Designing a minibinder against an addiction module antidote protein

The surface this binder covers lies near the N-terminus of an addiction module antidote protein from Cyanophyceae. It runs from a loop across neighbouring helices, mixing greasy side chains with polar and acidic ones. The binder is a small helical protein of 81 residues.

The target sequence: MSKKLRNHDEVVFEQLLNPEMAKAYLDVALEEYEQDGDLGFFLEALRNVVEARSGMTSLAEKTGLNRQNLYRVLSPEGNPELRTISLILHHLGYRLSVQPIQS

The starting binder: HLPDLSGLSAEEISEELEAFAKREGMDLVAIFRALAKASRYEDQEEYLEVVFEELREVDPDFNEEQEEFLENYVEALAEAN

A model of the two together, with the target as the first chain:
């Protein structure tokens, strides 16, 4: 697999240090998931925000999960339980909520 | 008048995006949302196409100078340094 955008992850990481950008990133990933069902993109986005803001070690300590399990559930092939997603979001200062669909 | 982004660190590239948005009166959050959506693509041309489509939808004044900056920005994302 070609990595044509080598600096991409590093520059995204710098932007994710800003809480407003981190929220915007997660919002986009959720919007994309709603459109095409790509859970992997959302899980990758969530992992990137955790790594930029707090780190996986801090998350592991707060959630009671070991770091290997966190990497596994946040991988593109992961399928974390809703309670795991909620716990991670709370660690980041967010909570789950529902929005009506406007049509 | 567009800054040279080649050779900059990731932090410097990020700072240039913020400065550009402020100088142009663009919504930095809207720009980053477009970049976030485009981040699903590793191909530079596809990445830019998505960014431009998203920004044209939300900013009717989006113009060629702003496109040129974002082309340079994405090129900097592709650089090895």
């Amino acid at each position: 697999m070609s990595k044509k955008l080598r600096n991409h992850d590093e520059v995204v990481f710098e932007q994710l240090l800003n809480p407003e950008m981190a929220k915007a990133y997660l919002d986009v990933a959720l919007e994309e998931y709603e459109q095409d069902g790509d859970l992997g993109f959302f899980l990758e986005a969530l992992r990137n925000v955790v790594e930029a803001r707090s780190g996986m070690t801090s998350l592991a300590e707060k959630t009671g999960l070991n770091r290997q399990n966190l990497y596994r559930v946040l991988s593109p092939e992961g399928n974390p339980e809703l309670r795991t997603i909620s716990l991670i979001l709370h660690h980041l200062g967010y909570r789950l909520s529902v929005q009506p669909i406007q049509s | 008048h567009l800054p040279d982004l080649s050779g900059l660190s990731a932090e410097e590239i990020s700072e240039e995006l913020e400065a550009f948005a402020k100088r142009e009166g663009m919504d930095l959050v809207a720009i980053f949302r477009a970049l976030a959506k485009a981040s699903r693509y590793e191909d530079q041309e596809e990445y830019l196409e998505v960014v431009f489509e998203e920004l044209r939808e939300v900013d009717p004044d989006f113009n060629e100078e702003q496109e040129e900056f974002l082309e340079n920005y994405v090129e900097a994302l592709a650089e090895a340094n």

All structures and outcomes here come from a computational model, so they are plausible predictions that no experiment has checked. Each candidate adds mutations to the working design, the best binder so far, and is compared with it. Mutations always refer to the binder.

The first candidate carries Ser39Phe and Glu42Gln, and their predicted effect is to strengthen binding. Ser39, in the binder's second helix, touches only the target's His8. Phe39 hydrogen bonds to His8 through its backbone and spreads against the target's Val12, Gln15, Leu16, Met21 and Tyr25, a largely greasy patch well suited to a ring. In the following loop, Glu42 only grazes the target's N-terminus, whereas Gln42 makes a backbone hydrogen bond with its Leu5 and rests against His8. The binder's Tyr73 also gains a hydrogen bond to the target's Gln15. The credit cannot be divided here, and both mutations enter the working design.

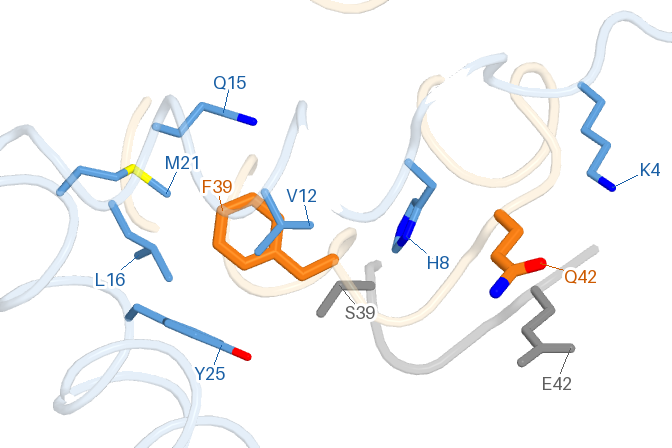
Ser39Phe and Glu42Gln near the target's His8, Val12, Met21 and Tyr25, with old side chains gray, new ones orange and target residues blue. Throughout, dashed lines are the polar contacts of just the one model drawn; some don't hold up in repeat predictions, and the text doesn't count them.

Next is the binder with Asp43Leu and Glu45Pro, which is predicted to bind far less well than the working design. Loop residue Asp43 brushes the target's Ser2 and Lys3, and Glu45, in the third helix, touches Ser2. Neither replacement keeps a lasting contact. The binder shifts, and its Tyr47 loses a hydrogen bond to the target's Gln15. Proline may disturb the helix, though the leucine could also contribute. Both are dropped.

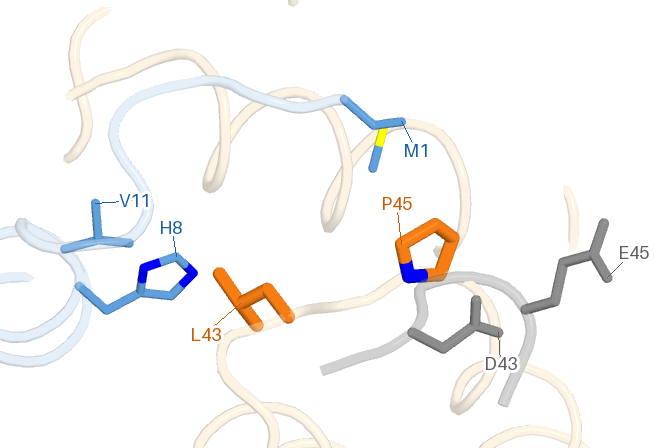
Asp43Leu and Glu45Pro with the target's Met1, His8 and Val11, the old binder laid onto the new pose.

Carrying Leu77Met and Glu79Gln, the binder forms a weaker modelled interaction than the working design does. Both sit in the fourth helix. Leu77 lies against the target's Val11 and Gln15, while methionine reaches only Val11, and Gln79 gives up a faint contact with the target's Arg6. Branched leucine may fit this spot better than a flexible chain. Neither mutation is kept.

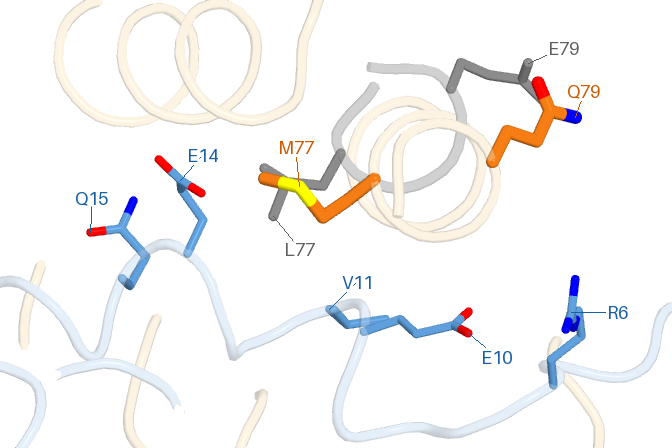
Leu77Met and Glu79Gln beside the target's Arg6, Val11 and Gln15.

What Tyr47Glu does to predicted binding is weaken it sharply. Tyr47, in the third helix, touches the target's Leu5 and hydrogen bonds to its Gln15. With glutamate, the model cannot place the binder reliably, so there are no new contacts to interpret. A short, charged side chain probably cannot supply the ring's surface and reach. Tyrosine stays.

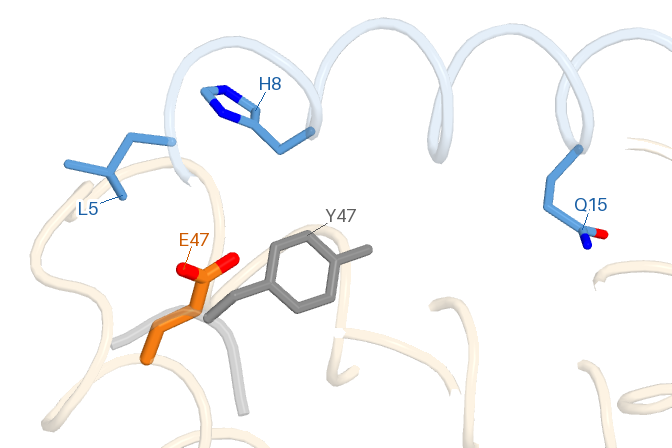
Tyr47Glu with the target's Leu5, His8 and Gln15.

Then comes Leu35Phe, which outperforms the working design in computed binding. Leu35, in the second helix, only skims the target's Gln15 and Met21. Phenylalanine settles against Met21, likely because the larger ring closes a gap, and methionine is a good partner for aromatic side chains. Phe35 joins the working design.

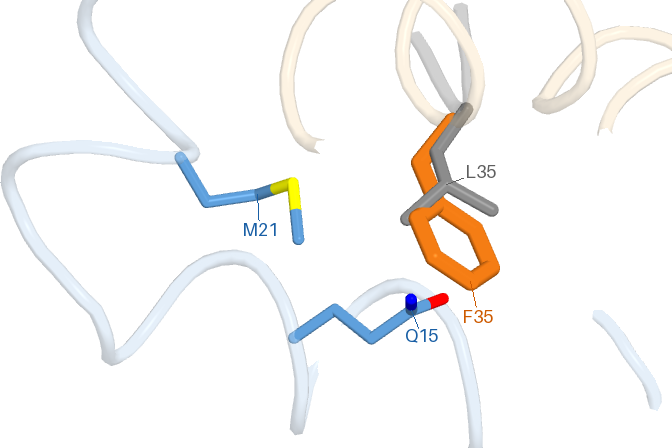
Leu35Phe next to the target's Gln15 and Met21.

With Phe35Thr and Ala78Gly, the predicted interaction is weaker than the working design's. Small, polar threonine loses the target's Met21 and merely brushes His8. In the fourth helix, Ala78 makes a backbone hydrogen bond with the target's Arg6, which glycine fails to hold, perhaps because it loosens the helix. The binder also shifts on the target. Either mutation could be responsible, and both are set aside.

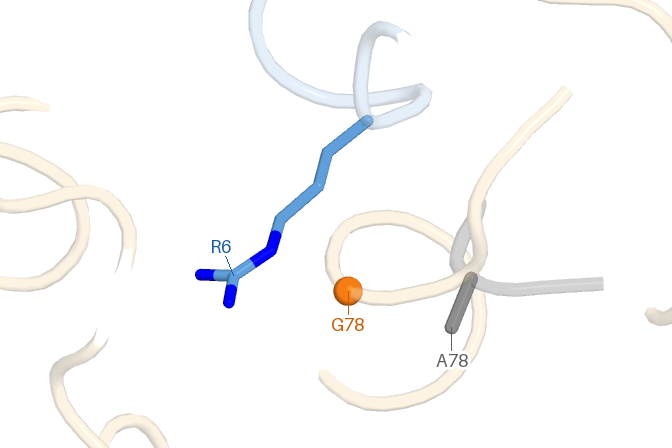
Ala78Gly near the target's Arg6, with the old binder laid onto the new pose.

The expected effect of Tyr47Ser and Leu77Gln is to weaken binding greatly. In the current working design, Tyr47 leans on the target's His8 and still bonds to Gln15, whereas serine hardly reaches His8. Gln77 loses leucine's contacts with the target's Val11 and Gln15 and its backbone hydrogen bond to Arg6. Both swaps remove nonpolar surface, which plausibly explains the loss. The working design stands.

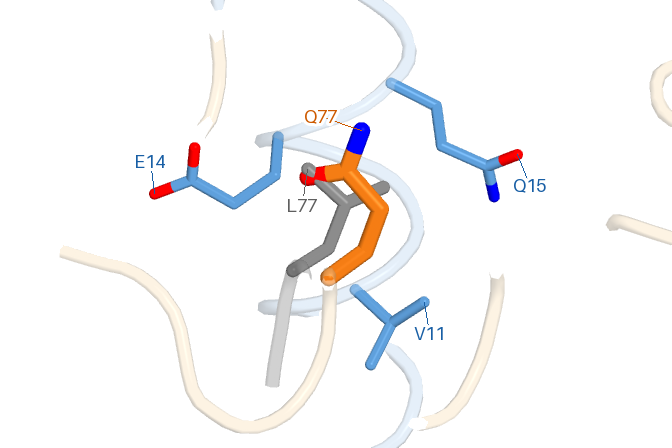
Leu77Gln beside the target's Val11, Glu14 and Gln15.

The candidate bearing Leu77Glu and Ala80Asp is predicted to fall short of the working design. Glu77 gives up leucine's contacts and puts a negative charge near the target's Glu14, where repulsion is likely. In the binder's tail, Asp80 loses the backbone hydrogen bond that alanine makes to the target's Arg6. The binder's Tyr73 also lets go of the target's Gln15. Neither acid is retained.

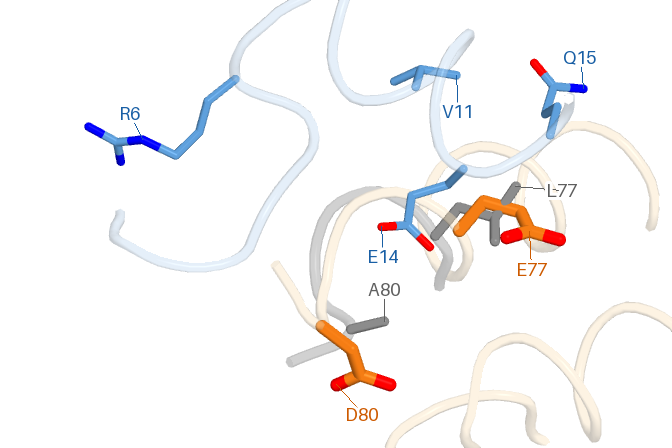
Leu77Glu and Ala80Asp with the target's Arg6, Val11, Glu14 and Gln15.

Carrying Ala36Val and Phe39Leu, the binder makes a much weaker predicted interaction than the working design. In the second helix, Val36 touches the target's Tyr25 and Val28, just as alanine does. Leu39 reaches only the target's His8 and Val12, leaving much of the ring's patch uncovered. The binder moves, and its Phe35 comes off the target's Met21. Crowding by valine and poorer coverage by leucine are both possible causes. The pair is discarded.

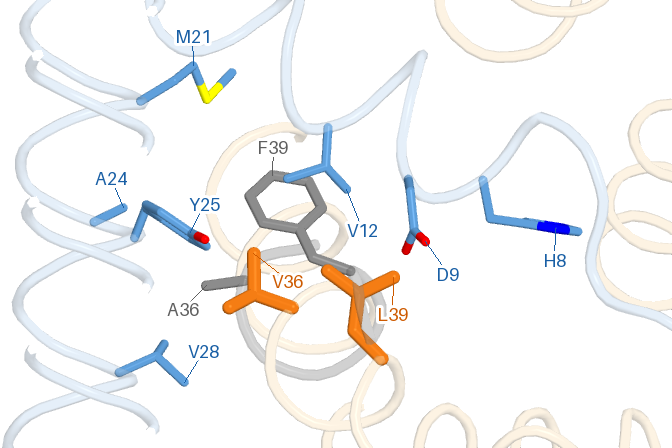
Phe39Leu and Ala36Val among the target's His8, Val12, Met21, Tyr25 and Val28.

In the model, what Phe32Tyr and Gln44Arg do to binding is strengthen it. Tyr32, in the second helix, keeps phenylalanine's contacts with the target's Glu20 and Met21 and adds a hydrogen bond to its Asn18. A ring tipped with a hydroxyl suits this boundary between greasy and polar surface. Gln44, in the third helix, grazes the target's Leu5, and arginine makes no persistent contact. The contacts point toward the tyrosine, but it is not tested alone. Both mutations pass into the working design.

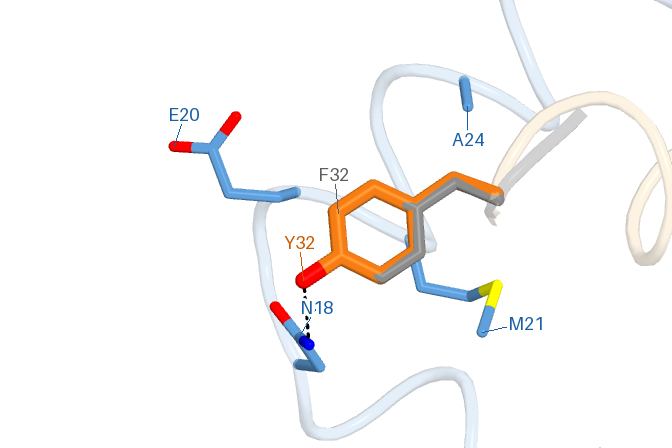
Phe32Tyr beside the target's Asn18, Glu20, Met21 and Ala24.

Now the binder takes Ser14Phe and Phe39Ser, and underperforms the working design in predicted binding. In the first helix, Phe14 trades serine's hydrogen bond to the target's Asn18 for contact with its Gln15, Leu17 and Asn18. Ser39 touches only the target's Val12 and Tyr25, and binder residues 77 and 78 lose their backbone bonds to the target's Arg6. The new ring apparently does not make up for these losses, and both mutations are left behind.

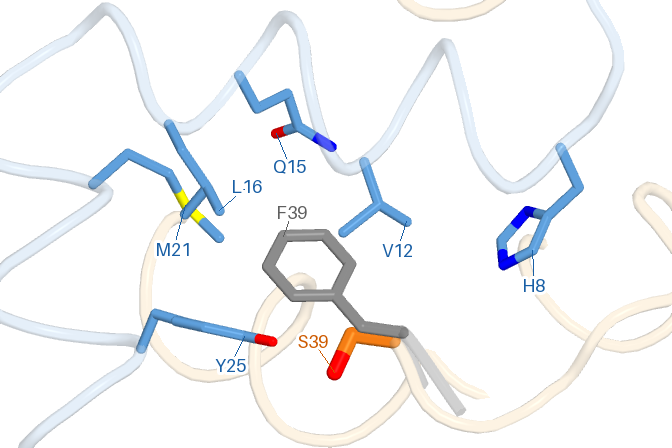
Phe39Ser with the target's His8, Val12, Gln15, Leu16, Met21 and Tyr25.

With Arg40Gly and Ala78Ser, the modelled interaction falls below that of the working design. Arg40, in the loop after the second helix, forms a salt bridge with the target's Glu32 and lies against its Phe41. Glycine has no side chain to do either. Ser78, like glycine there earlier, loses the backbone bond to the target's Arg6, possibly because both favor a helix less than alanine does. Neither is carried forward.

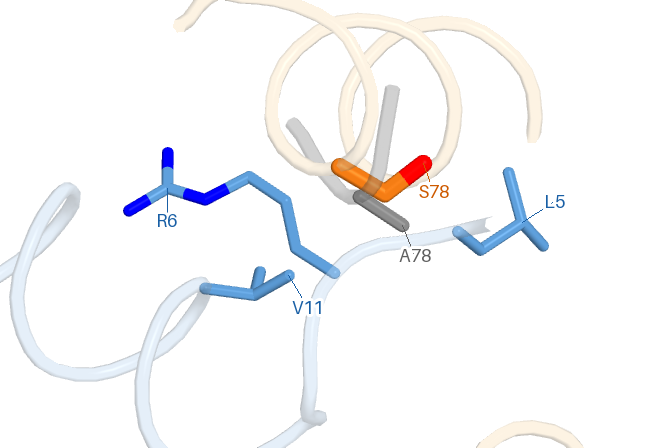
Ala78Ser near the target's Leu5, Arg6 and Val11.

The computed effect of Leu77Met and Glu79Phe is to weaken binding. Met77 keeps the backbone bond to the target's Arg6 and contact with Gln15, but trades Val11 for Glu14. Phe79 touches the target's Leu5, as glutamate now does, and adds Lys3. The binder's Gln42 loses a hydrogen bond it has formed with the target's Asp9. Again methionine covers only part of leucine's site, though again it is not the only change. The working design is unchanged.

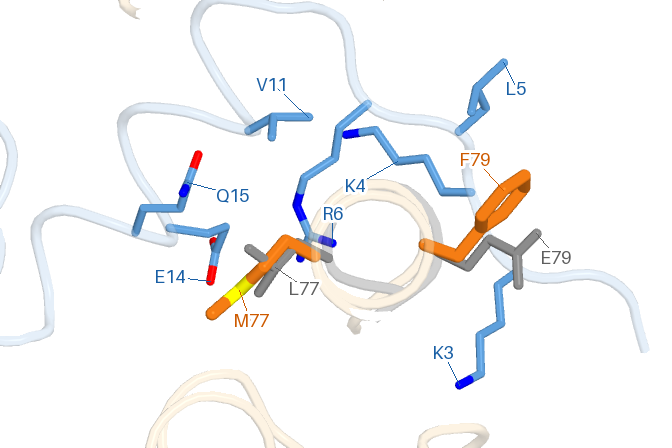
Leu77Met and Glu79Phe with the target's Lys3, Leu5, Arg6, Val11, Glu14 and Gln15.

Next comes Phe39Trp, which is expected to bind less well than the working design. Tryptophan keeps the backbone bond to the target's His8 and contact with Val12 and Tyr25, but loses Gln15, Leu16 and Met21. The bigger ring covers less of the patch, suggesting that shape matters here as well as greasiness. Phenylalanine remains.

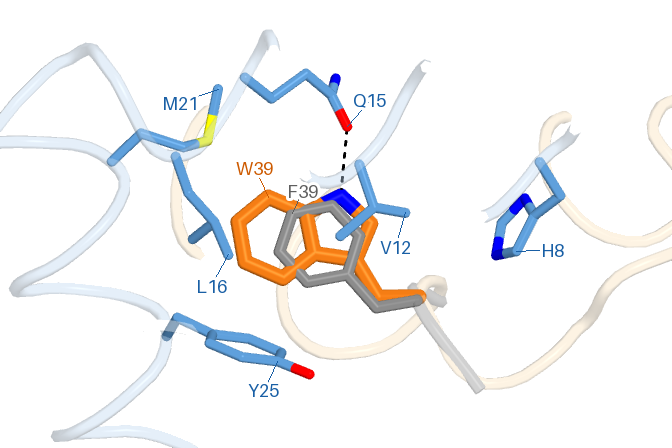
Phe39Trp among the target's His8, Val12, Gln15, Leu16, Met21 and Tyr25.

Carrying Phe35Glu, the binder forms a weaker predicted interaction than the working design. Glutamate still touches the target's Met21 and even gains a hydrogen bond to its Gln15, but the binder's Tyr47 loses its own bond to Gln15. The new bond may simply displace an old one, while a charged group is probably a poorer neighbour for methionine than a ring. Phe35 is retained.

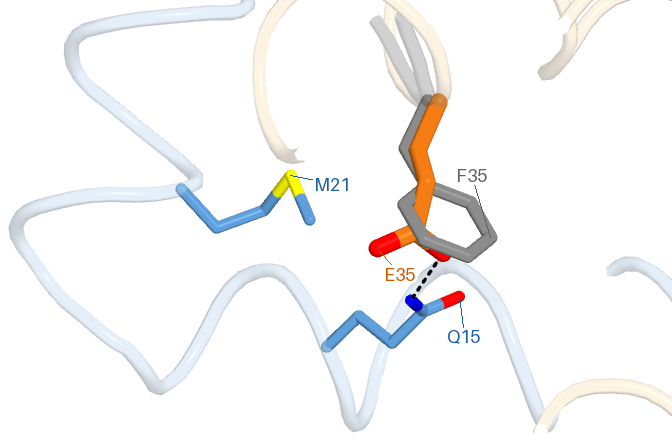
Phe35Glu next to the target's Gln15 and Met21.

What Tyr47Leu does to modelled binding is weaken it severely. Leucine scarcely meets the target's His8 and has no hydroxyl to offer Gln15. Binder residues 77 and 78 also lose their backbone bonds to the target's Arg6. Taken with glutamate and serine, this suggests that a merely polar or merely greasy side chain will not do. Tyr47 keeps its place.

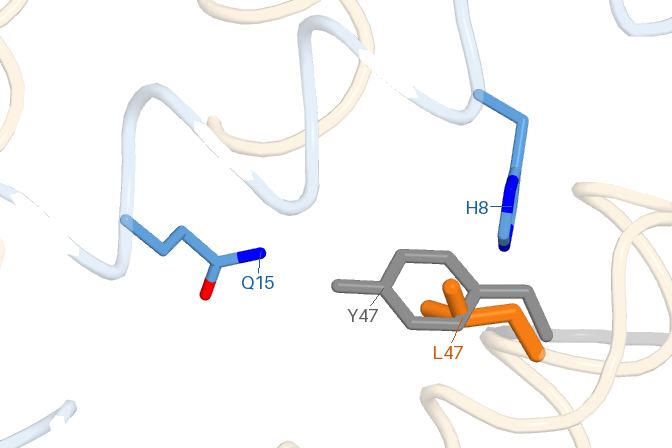
Tyr47Leu with the target's His8 and Gln15.

The binder with Ala10Gly and Ala36Asp is predicted to trail the working design by a wide margin. Ala10, in the first helix, touches the target's Glu14, and Ala36 nestles against its Tyr25 and Val28. The model finds no dependable placement for this candidate. Aspartate would press a charge into a snug, nonpolar site, and glycine could destabilize the first helix, but both explanations are inferences. The alanines stay.

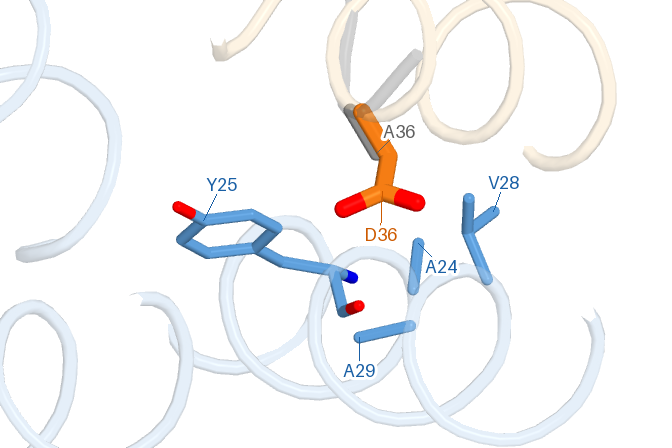
Ala36Asp near the target's Ala24, Tyr25, Val28 and Ala29, with the variant laid onto the earlier design's pose.

With Arg40Gln, the computed interaction is weaker than the working design's. Neutral glutamine loses both the salt bridge to the target's Glu32 and the contact with its Phe41. As in the candidate with Gly40, the binder's Phe39 also loses its backbone bond to the target's His8. Arginine's charge and length seem to steady this loop, and it is kept.

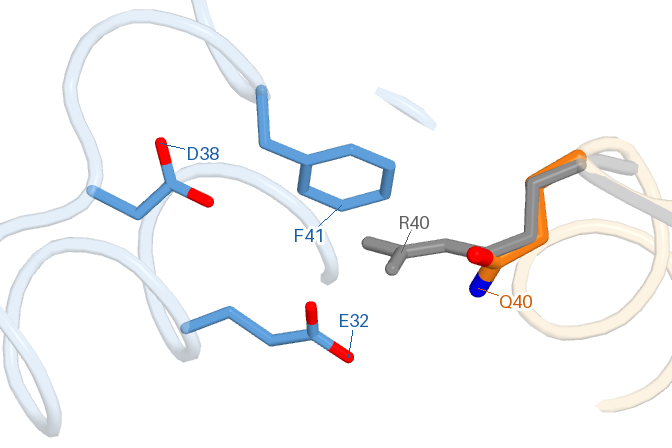
Arg40Gln beside the target's Glu32, Asp38 and Phe41.

The best design overall carries Phe32Tyr, Leu35Phe, Ser39Phe, Glu42Gln and Gln44Arg. It is predicted to bind far better than the starting binder, and the model is confident in its interface.

The final sequence: HLPDLSGLSAEEISEELEAFAKREGMDLVAIYRAFAKAFRYQDREEYLEVVFEELREVDPDFNEEQEEFLENYVEALAEAN

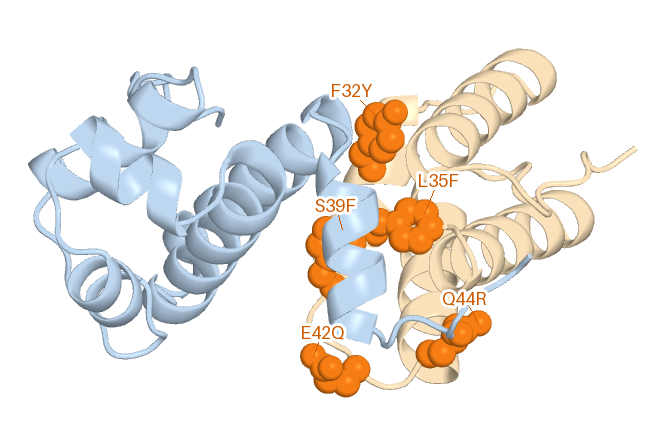
The whole final complex, with the target pale blue, the binder pale orange and the side chains that differ from the start shown as orange spheres.

The predictions favor well-fitted aromatic rings in the binder's second helix: phenylalanine at 39 over the target's Val12, Leu16, Met21 and Tyr25, and another at 35 against Met21. Tyrosine at the binder's position 47, touching the target's His8 and bonding to Gln15, appears especially hard to replace. Arginine at 40 supplies a long, positive partner for the target's Glu32.

Other preferences rest on paired mutations and are less certain. They include tyrosine at the binder's position 32 for the target's Asn18, glutamine at 42 for its Asp9, a small alanine at 36, and leucine at 77 followed by alanine to help hold the backbone against the target's Arg6. The predictions argue against acids at binder positions 35, 36, 47 and 77, against either shrinking or enlarging the ring at 39, and, more tentatively, against glycine or proline in the helices that meet the target.